Target, the bacterial FAD assembly factor SdhE: MDEQARLKWQCRRGTKELDFLLNRYLETGYLVADQGERDLFVELLGMEDDELSAVLMAEAEVPEEMQVLVGKIHNFYVD

Starting binder, a nanobody: QVQLQESGGGLVQPGGSLRLSCAASGTGANLKFMGWYRQAPGKERELVASIYPRGLIRYAESVEGRFTISRDNVKNTLYLQMNSLKPEDTAMYYCRDLFKSSWGQGTQVTVSS

Predicted starting complex, target first:
């Protein structure tokens, strides 16, 4: 199973909003991200569903670099 | 719920080493997403090292190559190995559970001749 297919499987979280946001980022921002940002996204996908939701919905305070990634996941492309 | 206790601080000469420990206890303690922060007098608390749930490790530029974060999930203890210490590393050091937003009480590190 290639990396993209594995990550796509991990984007399935059982809510339409989370699934949409994660998959959109995987198919857009992830493809142009540097390795550091890609590593952070892999960490995010490795979280339990409640932890991931807390991070994505700004309920947990996380390092600035992760906050930047969360912002990209929520927004349409602007760069 | 999660209680964090730092230890291992002290007075050390420039170039010396210290190993900080952060013992975690209480309901839900699991060290999945942890950070070491420091606060020097008159400055804001800053993140110096973090470890993510799958083991990704990040360092502030000012400490990279000198500090090493690690965790022992059997002992429920987070570590910060600090080598090649400089006077600017003088600060109160805190561990934090980033999912629980829990802080320890801190341990003082003083690097001085």
């Amino acid at each position: 199973m290639d990396e993209q297919a594995r990550l796509k499987w991990q984007c399935r979280r059982g809510t339409k909003e989370l699934d949409f946001l994660l998959n959109r980022y995987l198919e857009t921002g992830y493809l142009v991200a540097d390795q550091g940002e890609r590593d952070l996204f892999v960490e995010l996908l490795g979280m339990e569903d409640d932890e991931l939701s807390a991070v994505l919905m700004a309920e947990a305070e996380v390092p600035e670099e992760m906050q930047v990634l969360v912002g990209k996941i929520h927004n349409f492309y602007v760069d | 719920q999660v209680q964090l206790q730092e230890s291992g601080g002290g007075l050390v000469q420039p170039g010396g080493s210290l190993r900080l420990s952060c013992a975690a206890s209480g309901t839900g303690a699991n060290l999945k997403f942890m950070g070491w922060y420091r606060q020097a007098p008159g400055k804001e608390r800053e993140l110096v090292a973090s470890i993510y749930p799958r083991g990704l490790i990040r360092y502030a530029e000012s400490v990279e190559g000198r500090f090493t974060i690690s965790r022992d999930n059997v002992k429920n203890t987070l570590y910060l190995q600090m080598n090649s210490l400089k006077p600017e590393d003088t600060a109160m050091y805190y561990c934090r559970d980033l999912f629980k937003s829990s802080w320890g009480q801190g341990t003082q590190v003083t690097v001085s001749s």

Residues are numbered sequentially along each chain, not by an antibody scheme. The site on SdhE combines nonpolar residues, including Leu40, Met47, Val62, Pro63 and Met66, with acidic ones, including Glu43, Glu51, Glu61 and Glu65. The nanobody meets it mainly through its binding loops: CDR1 carries Lys32 and Phe33, CDR2 includes Tyr52 through Arg58, and CDR3 carries Arg96, Leu98 and Phe99.

All structures here are computed, so every effect on binding is a prediction rather than a measurement.

## Mutant 1: Leu56 to Tyr

Which way does affinity for the target move when Leu56 becomes Tyr?

Prediction: Sharply downward. In CDR2, Leu56 rests against the target's Asp39, Leu40 and Glu43 and makes a backbone hydrogen bond to Glu43. With Tyr, the binder has no reliable placement on the target. The rigid ring may be too large for the space Leu occupies.

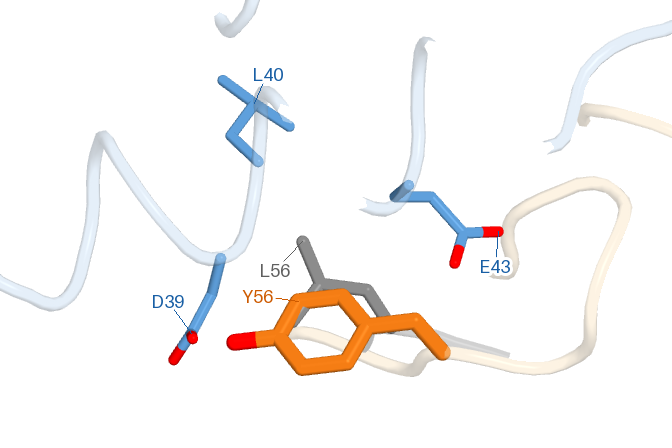
Leu56 to Tyr, with the old side chain in gray, the new one in orange and the target's Asp39, Leu40 and Glu43 in blue. In every panel, a dashed line is a polar contact in that particular model; only those that persist from model to model count as bonds in the text.

## Mutant 2: Leu98 to Arg

Does changing Leu98 to Arg make the binder stick better?

Prediction: No, it makes binding worse. Leu98, in CDR3, lies against the target's Pro63, whereas Arg forms salt bridges with Glu64 and Glu65. Other contacts appear, including a salt bridge from the binder's Lys32 to the target's Glu48, but the binder's Phe33, Leu47 and Gly55 lose their contacts with Val62, Pro63 and Glu43, respectively. Charge pairs, which compete with water, may not repay the lost packing.

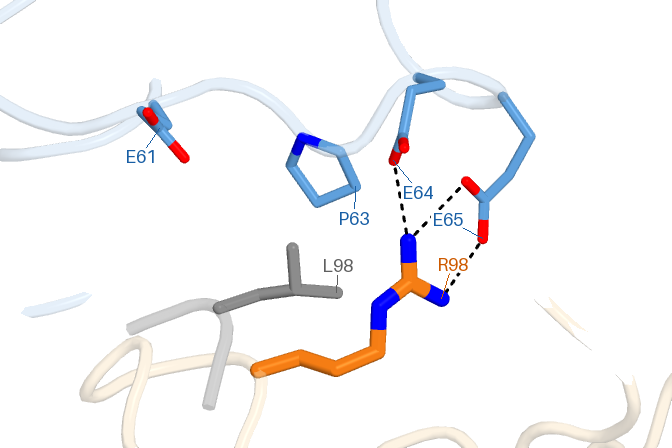
Leu98 to Arg beside the target's Glu61, Pro63, Glu64 and Glu65.

## Mutant 3: Tyr52 to Val

What happens to binding in the Tyr52 to Val mutant?

Prediction: It likely falls steeply. Tyr52, in CDR2, fits against the target's Leu40, Glu43 and Met66 and hydrogen bonds to Glu65. The mutant yields no trustworthy complex, probably because Val has neither the ring's reach nor its hydroxyl.

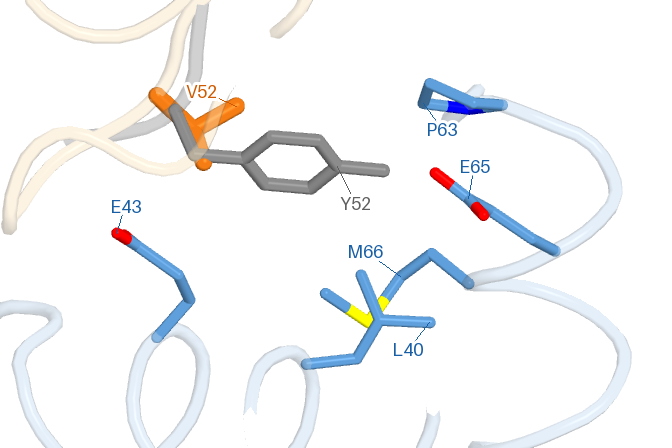
Tyr52 to Val, overlaid on the earlier design's pose, with the target's Leu40, Glu43, Glu65 and Met66.

## Mutant 4: Tyr52 to Gln

Suppose Tyr52 changes to Gln. What would happen to binding?

Prediction: It would probably weaken greatly, and no convincing bound arrangement emerges. Gln can donate a hydrogen bond, as Tyr does to the target's Glu65, but has no broad ring to lay against Leu40 and Met66. Hydrogen bonding ability alone seems insufficient.

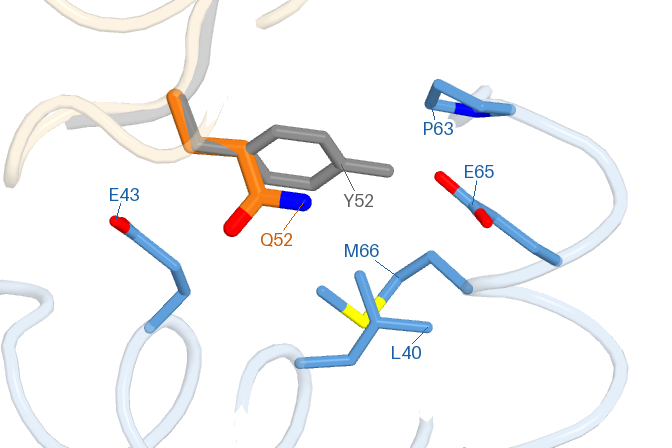
Tyr52 to Gln, overlaid on the earlier design's pose, with the target's Leu40, Glu43, Glu65 and Met66.

## Mutant 5: Arg58 to Glu

Is the Arg58 to Glu mutant going to bind worse?

Prediction: Yes, far worse. Arg58, in CDR2, lies along the target's Glu65, forms a salt bridge with it and hydrogen bonds to the backbone of Gly36. The mutant cannot be placed with confidence. Reversing the charge plausibly turns attraction to Glu65 into repulsion.

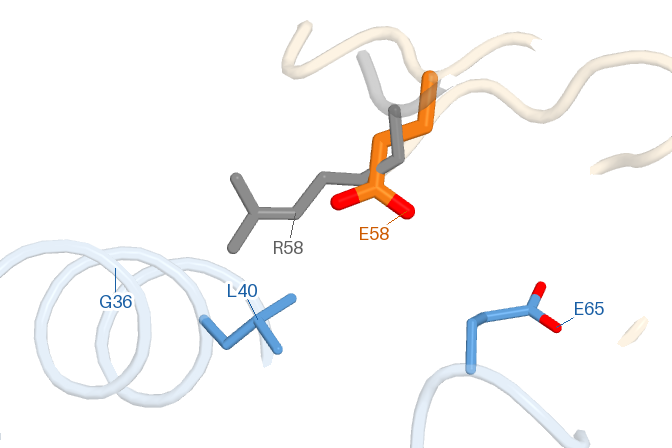
Arg58 to Glu beside the target's Gly36, Leu40 and Glu65.

## Mutant 6: Pro53 to Gly

In which direction does Pro53 to Gly move affinity?

Prediction: Downward, by a wide margin. Pro53 touches the target's Met47, and with Gly the binder's position becomes uncertain. Pro restrains a backbone while Gly frees it, so the edit may loosen CDR2 as well as remove nonpolar surface.

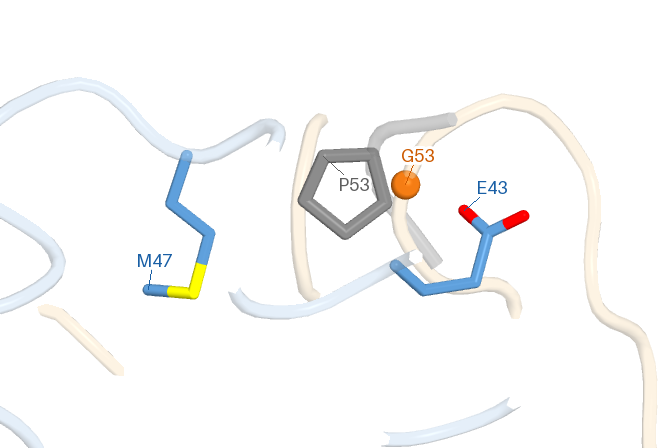
Pro53 to Gly beside the target's Glu43 and Met47.

## Mutant 7: Tyr52 to Leu

In your view, does Tyr52 to Leu improve the binder's grip?

Prediction: No, it makes binding much worse, leaving no dependable complex. Leu is nonpolar, like the target's Leu40 and Met66, but probably cannot cover them as the ring does, and its side chain cannot hydrogen bond to Glu65.

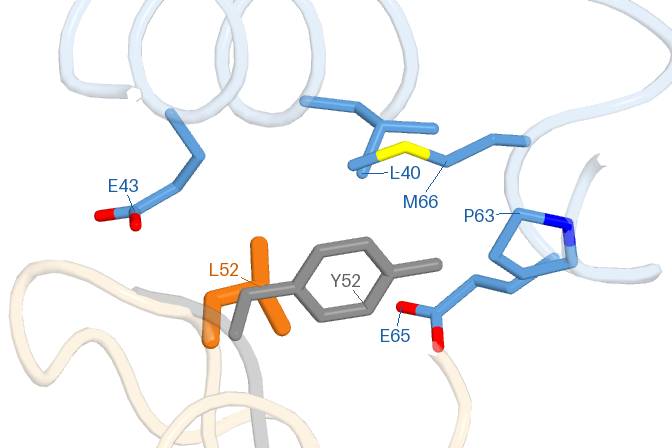
Tyr52 to Leu among the target's Leu40, Glu43, Pro63, Glu65 and Met66.

## Mutant 8: Tyr52 to Asp

What becomes of binding when Tyr52 changes to Asp?

Prediction: It likely drops a long way, and no clear binding position is found. Besides giving up the ring's packing, Asp would bring a negative charge near the target's Glu43 and Glu65, which may add to the damage.

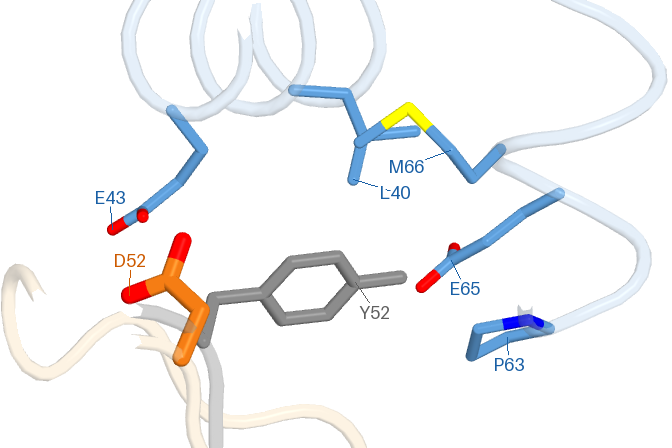
Tyr52 to Asp, overlaid on the earlier design's pose, with the target's Leu40, Glu43, Glu65 and Met66.

## Mutant 9: Phe33 to Trp

Suppose the binder takes the edit Phe33 to Trp. How would binding respond?

Prediction: Probably with little change at all. Phe33, in CDR1, contacts the target's Met47, Val62 and Pro63. Trp keeps these and also reaches Val55 and Met66, so the contacts alone do not explain the lack of gain. The starting nanobody remains the best design so far.

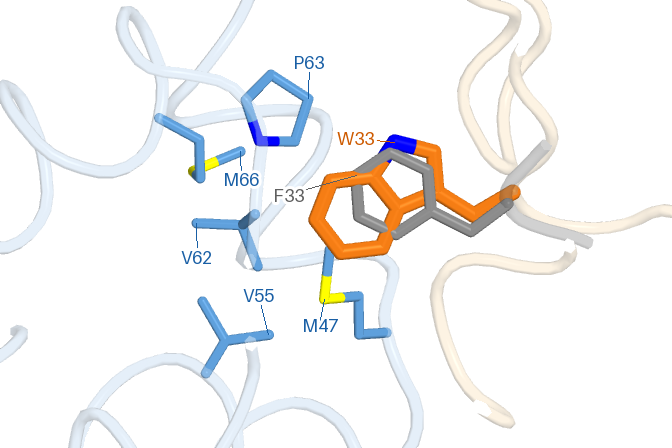
Phe33 to Trp among the target's Met47, Val55, Val62, Pro63 and Met66.

## Mutant 10: Leu56 to Val

Does the Leu56 to Val mutant bind the target worse?

Prediction: Yes, much worse, with no reliable fit to the target. Val is shorter than Leu and branches closer to the backbone, so it may fall short of the target's Asp39 and Leu40 or disturb the backbone bond to Glu43. Together with the Tyr mutant, this suggests that shape matters here.

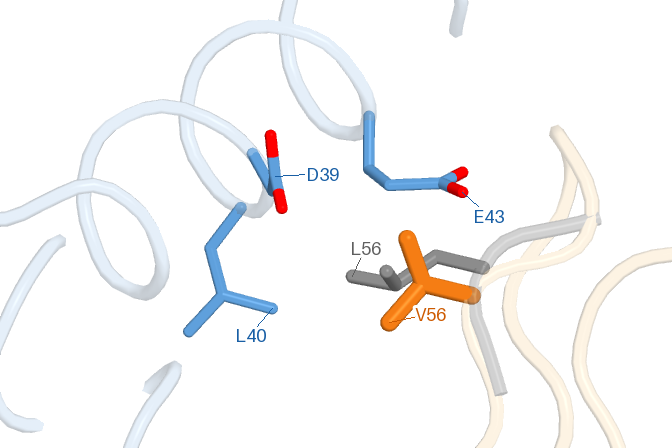
Leu56 to Val beside the target's Asp39, Leu40 and Glu43.

## Mutant 11: Leu98 to Trp

Where does affinity go with Leu98 to Trp?

Prediction: Upward. Leu touches only the target's Pro63, while Trp spreads across Glu61, Val62 and Pro63, although the binder's Phe33 loses contact with Val62. This stretch seems to reward a broad ring more than the charge Arg offers. The edit is carried forward into the best design so far.

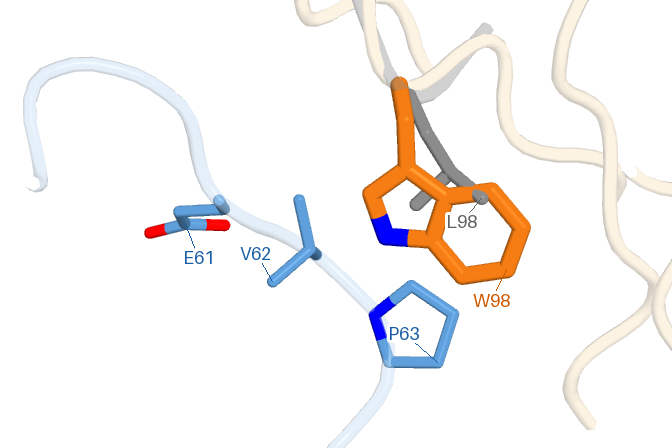
Leu98 to Trp beside the target's Glu61, Val62 and Pro63.

## Mutant 12: Leu56 to Met

Would you expect Leu56 to Met to make the binder stick better?

Prediction: No, binding stays roughly where it is. In the best design so far, Leu56 contacts the target's Asp39 and Glu43. Met keeps these and the backbone bond and adds Leu40, while the binder's Gly55 loses its bond to Glu43. Flexible and close to Leu in size, Met may fit where Tyr and Val do not. Leu is retained.

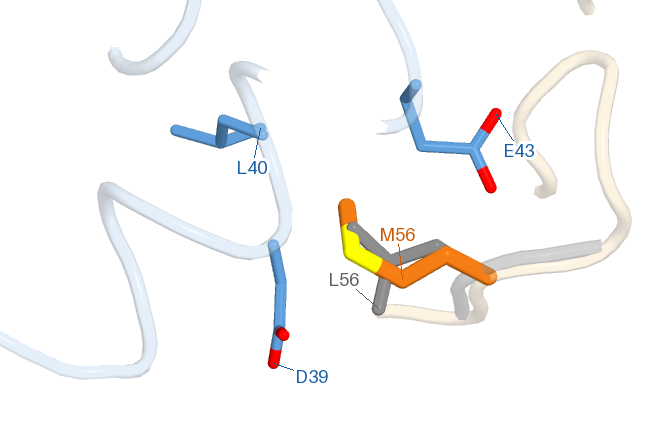
Leu56 to Met beside the target's Asp39, Leu40 and Glu43.

## Mutant 13: Gly55 to Ala

What happens to binding in the Gly55 to Ala mutant?

Prediction: It likely stays put. Gly55, in CDR2, makes a backbone hydrogen bond to the target's Glu43, whereas Ala only grazes that residue. As in the previous mutant, this bond appears dispensable. The edit is not kept.

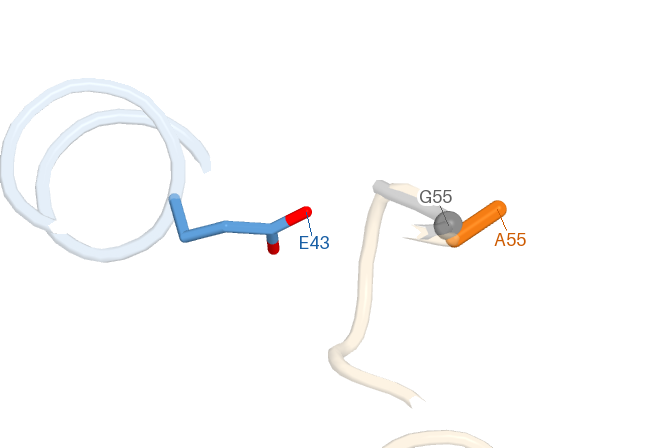
Gly55 to Ala beside the target's Glu43.

## Mutant 14: Arg54 to Leu

Suppose Arg54 changes to Leu. What would that do to binding?

Prediction: It would likely improve. At this CDR2 position, both residues lie against the target's Glu43 and Gly46 and make a backbone hydrogen bond to Glu43, but Leu also reaches Val42. That added nonpolar contact may explain the gain. Leu54 joins Trp98 in the best design so far.

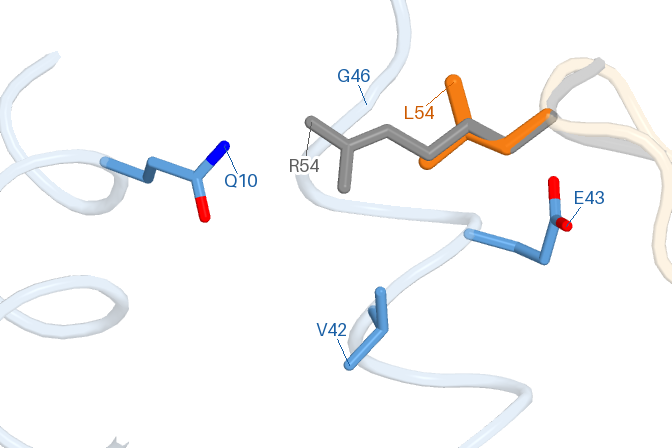
Arg54 to Leu beside the target's Gln10, Val42, Glu43 and Gly46.

## Mutant 15: Tyr52 to Arg

Is binding going to be worse with Tyr52 to Arg?

Prediction: Yes, far worse, and no credible complex results. Arg could in principle pair with the target's Glu43 or Glu65, but its charged, flexible side chain seems a poor substitute for a ring seated against Leu40 and Met66.

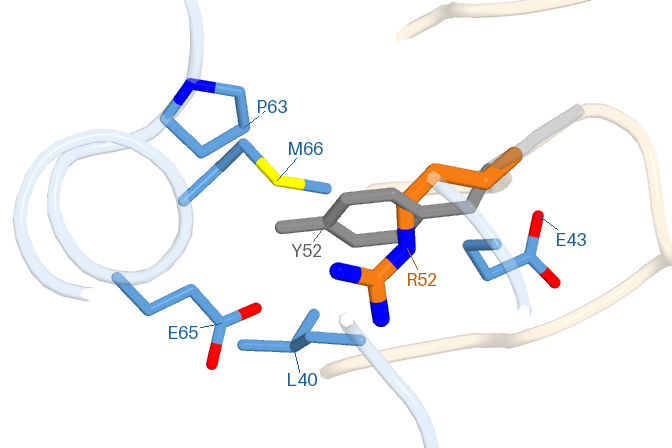
Tyr52 to Arg, overlaid on the earlier design's pose, with the target's Leu40, Glu43, Glu65 and Met66.

## Mutant 16: Phe33 to Leu

Which way does affinity shift with Phe33 to Leu?

Prediction: Upward. Phe33 now touches the target's Met47 and Pro63, while Leu touches Val62 and Pro63. The binder's Lys32, Leu56 and Phe99 gain packing against Glu51, Leu40 and Val55, respectively, though its Pro53 parts from Met47. A smaller side chain may let the surrounding loops settle closer, a benefit the bulkier Trp would not offer. The edit is kept in the best design so far.

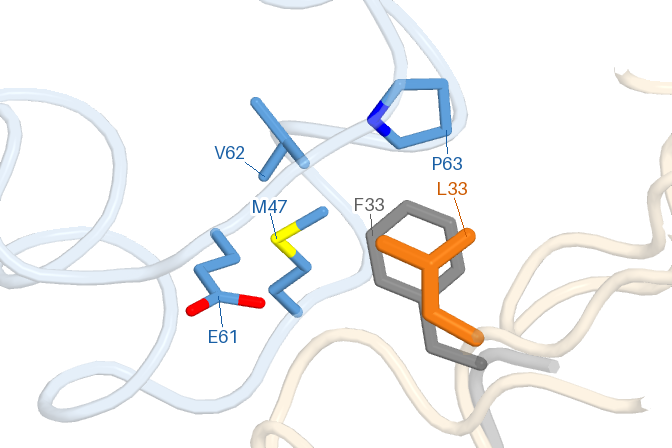
Phe33 to Leu among the target's Met47, Glu61, Val62 and Pro63.

## Mutant 17: Tyr52 to Arg

With Leu33 in place, does Tyr52 to Arg make the binder stick better?

Prediction: No, it makes binding much worse. Tyr52 now touches the target's Pro63 as well as Leu40, Glu43 and Met66, and still hydrogen bonds to Glu65. Arg again leaves the binder's placement in doubt, suggesting that the need for Tyr persists.

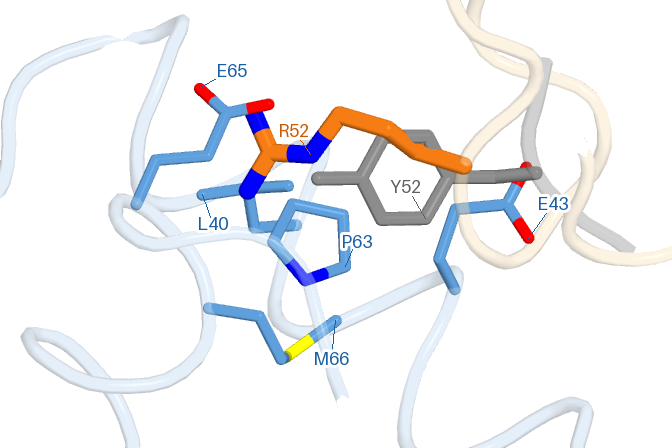
Tyr52 to Arg, overlaid on the earlier design's pose, with the target's Leu40, Glu43, Pro63, Glu65 and Met66.

## What SdhE wants from a binder

The best design overall combines Phe33 to Leu, Arg54 to Leu and Leu98 to Trp. Its interface is modelled with confidence, and it is predicted to bind far better than the start.

Final sequence: QVQLQESGGGLVQPGGSLRLSCAASGTGANLKLMGWYRQAPGKERELVASIYPLGLIRYAESVEGRFTISRDNVKNTLYLQMNSLKPEDTAMYYCRDWFKSSWGQGTQVTVSS

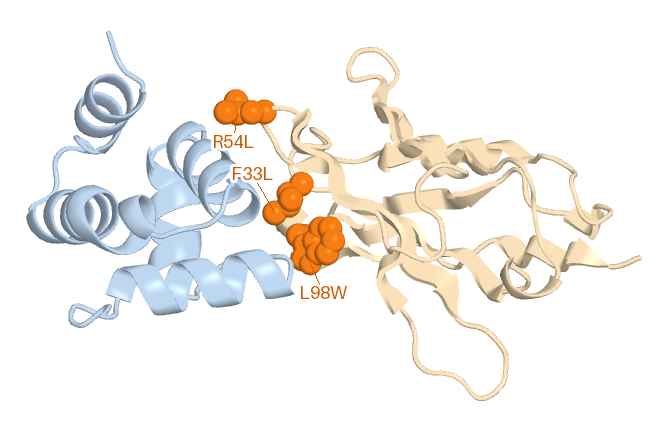
The final complex, with the target in pale blue, the binder in pale orange and the side chains that differ from the start as orange spheres.

The predictions favor a binder anchored by CDR2, with Tyr at 52 for packing and hydrogen bonding, Pro at 53, Leu or Met at 56, and a positive Arg at 58 facing the target's Glu65. Around that anchor they favor nonpolar side chains of the right size: Leu at 33 and 54, and a broad Trp at 98 over the target's Glu61 to Pro63 loop.

In the final model, the binder's Lys32 and Arg96 also form salt bridges with Glu51 and Glu61, respectively, its Ser101 hydrogen bonds to Glu61, and its Phe99 covers Met47, Glu51 and Val55, though no mutant tests these positions.

The predictions argue against replacing Tyr52, putting Gly at 53, reversing the charge at 58, or using Tyr or Val at 56. They also caution against chasing contacts for their own sake: Trp at 33 touches more of the target with no expected gain, and Arg at 98 adds salt bridges on this acidic surface yet lowers predicted binding.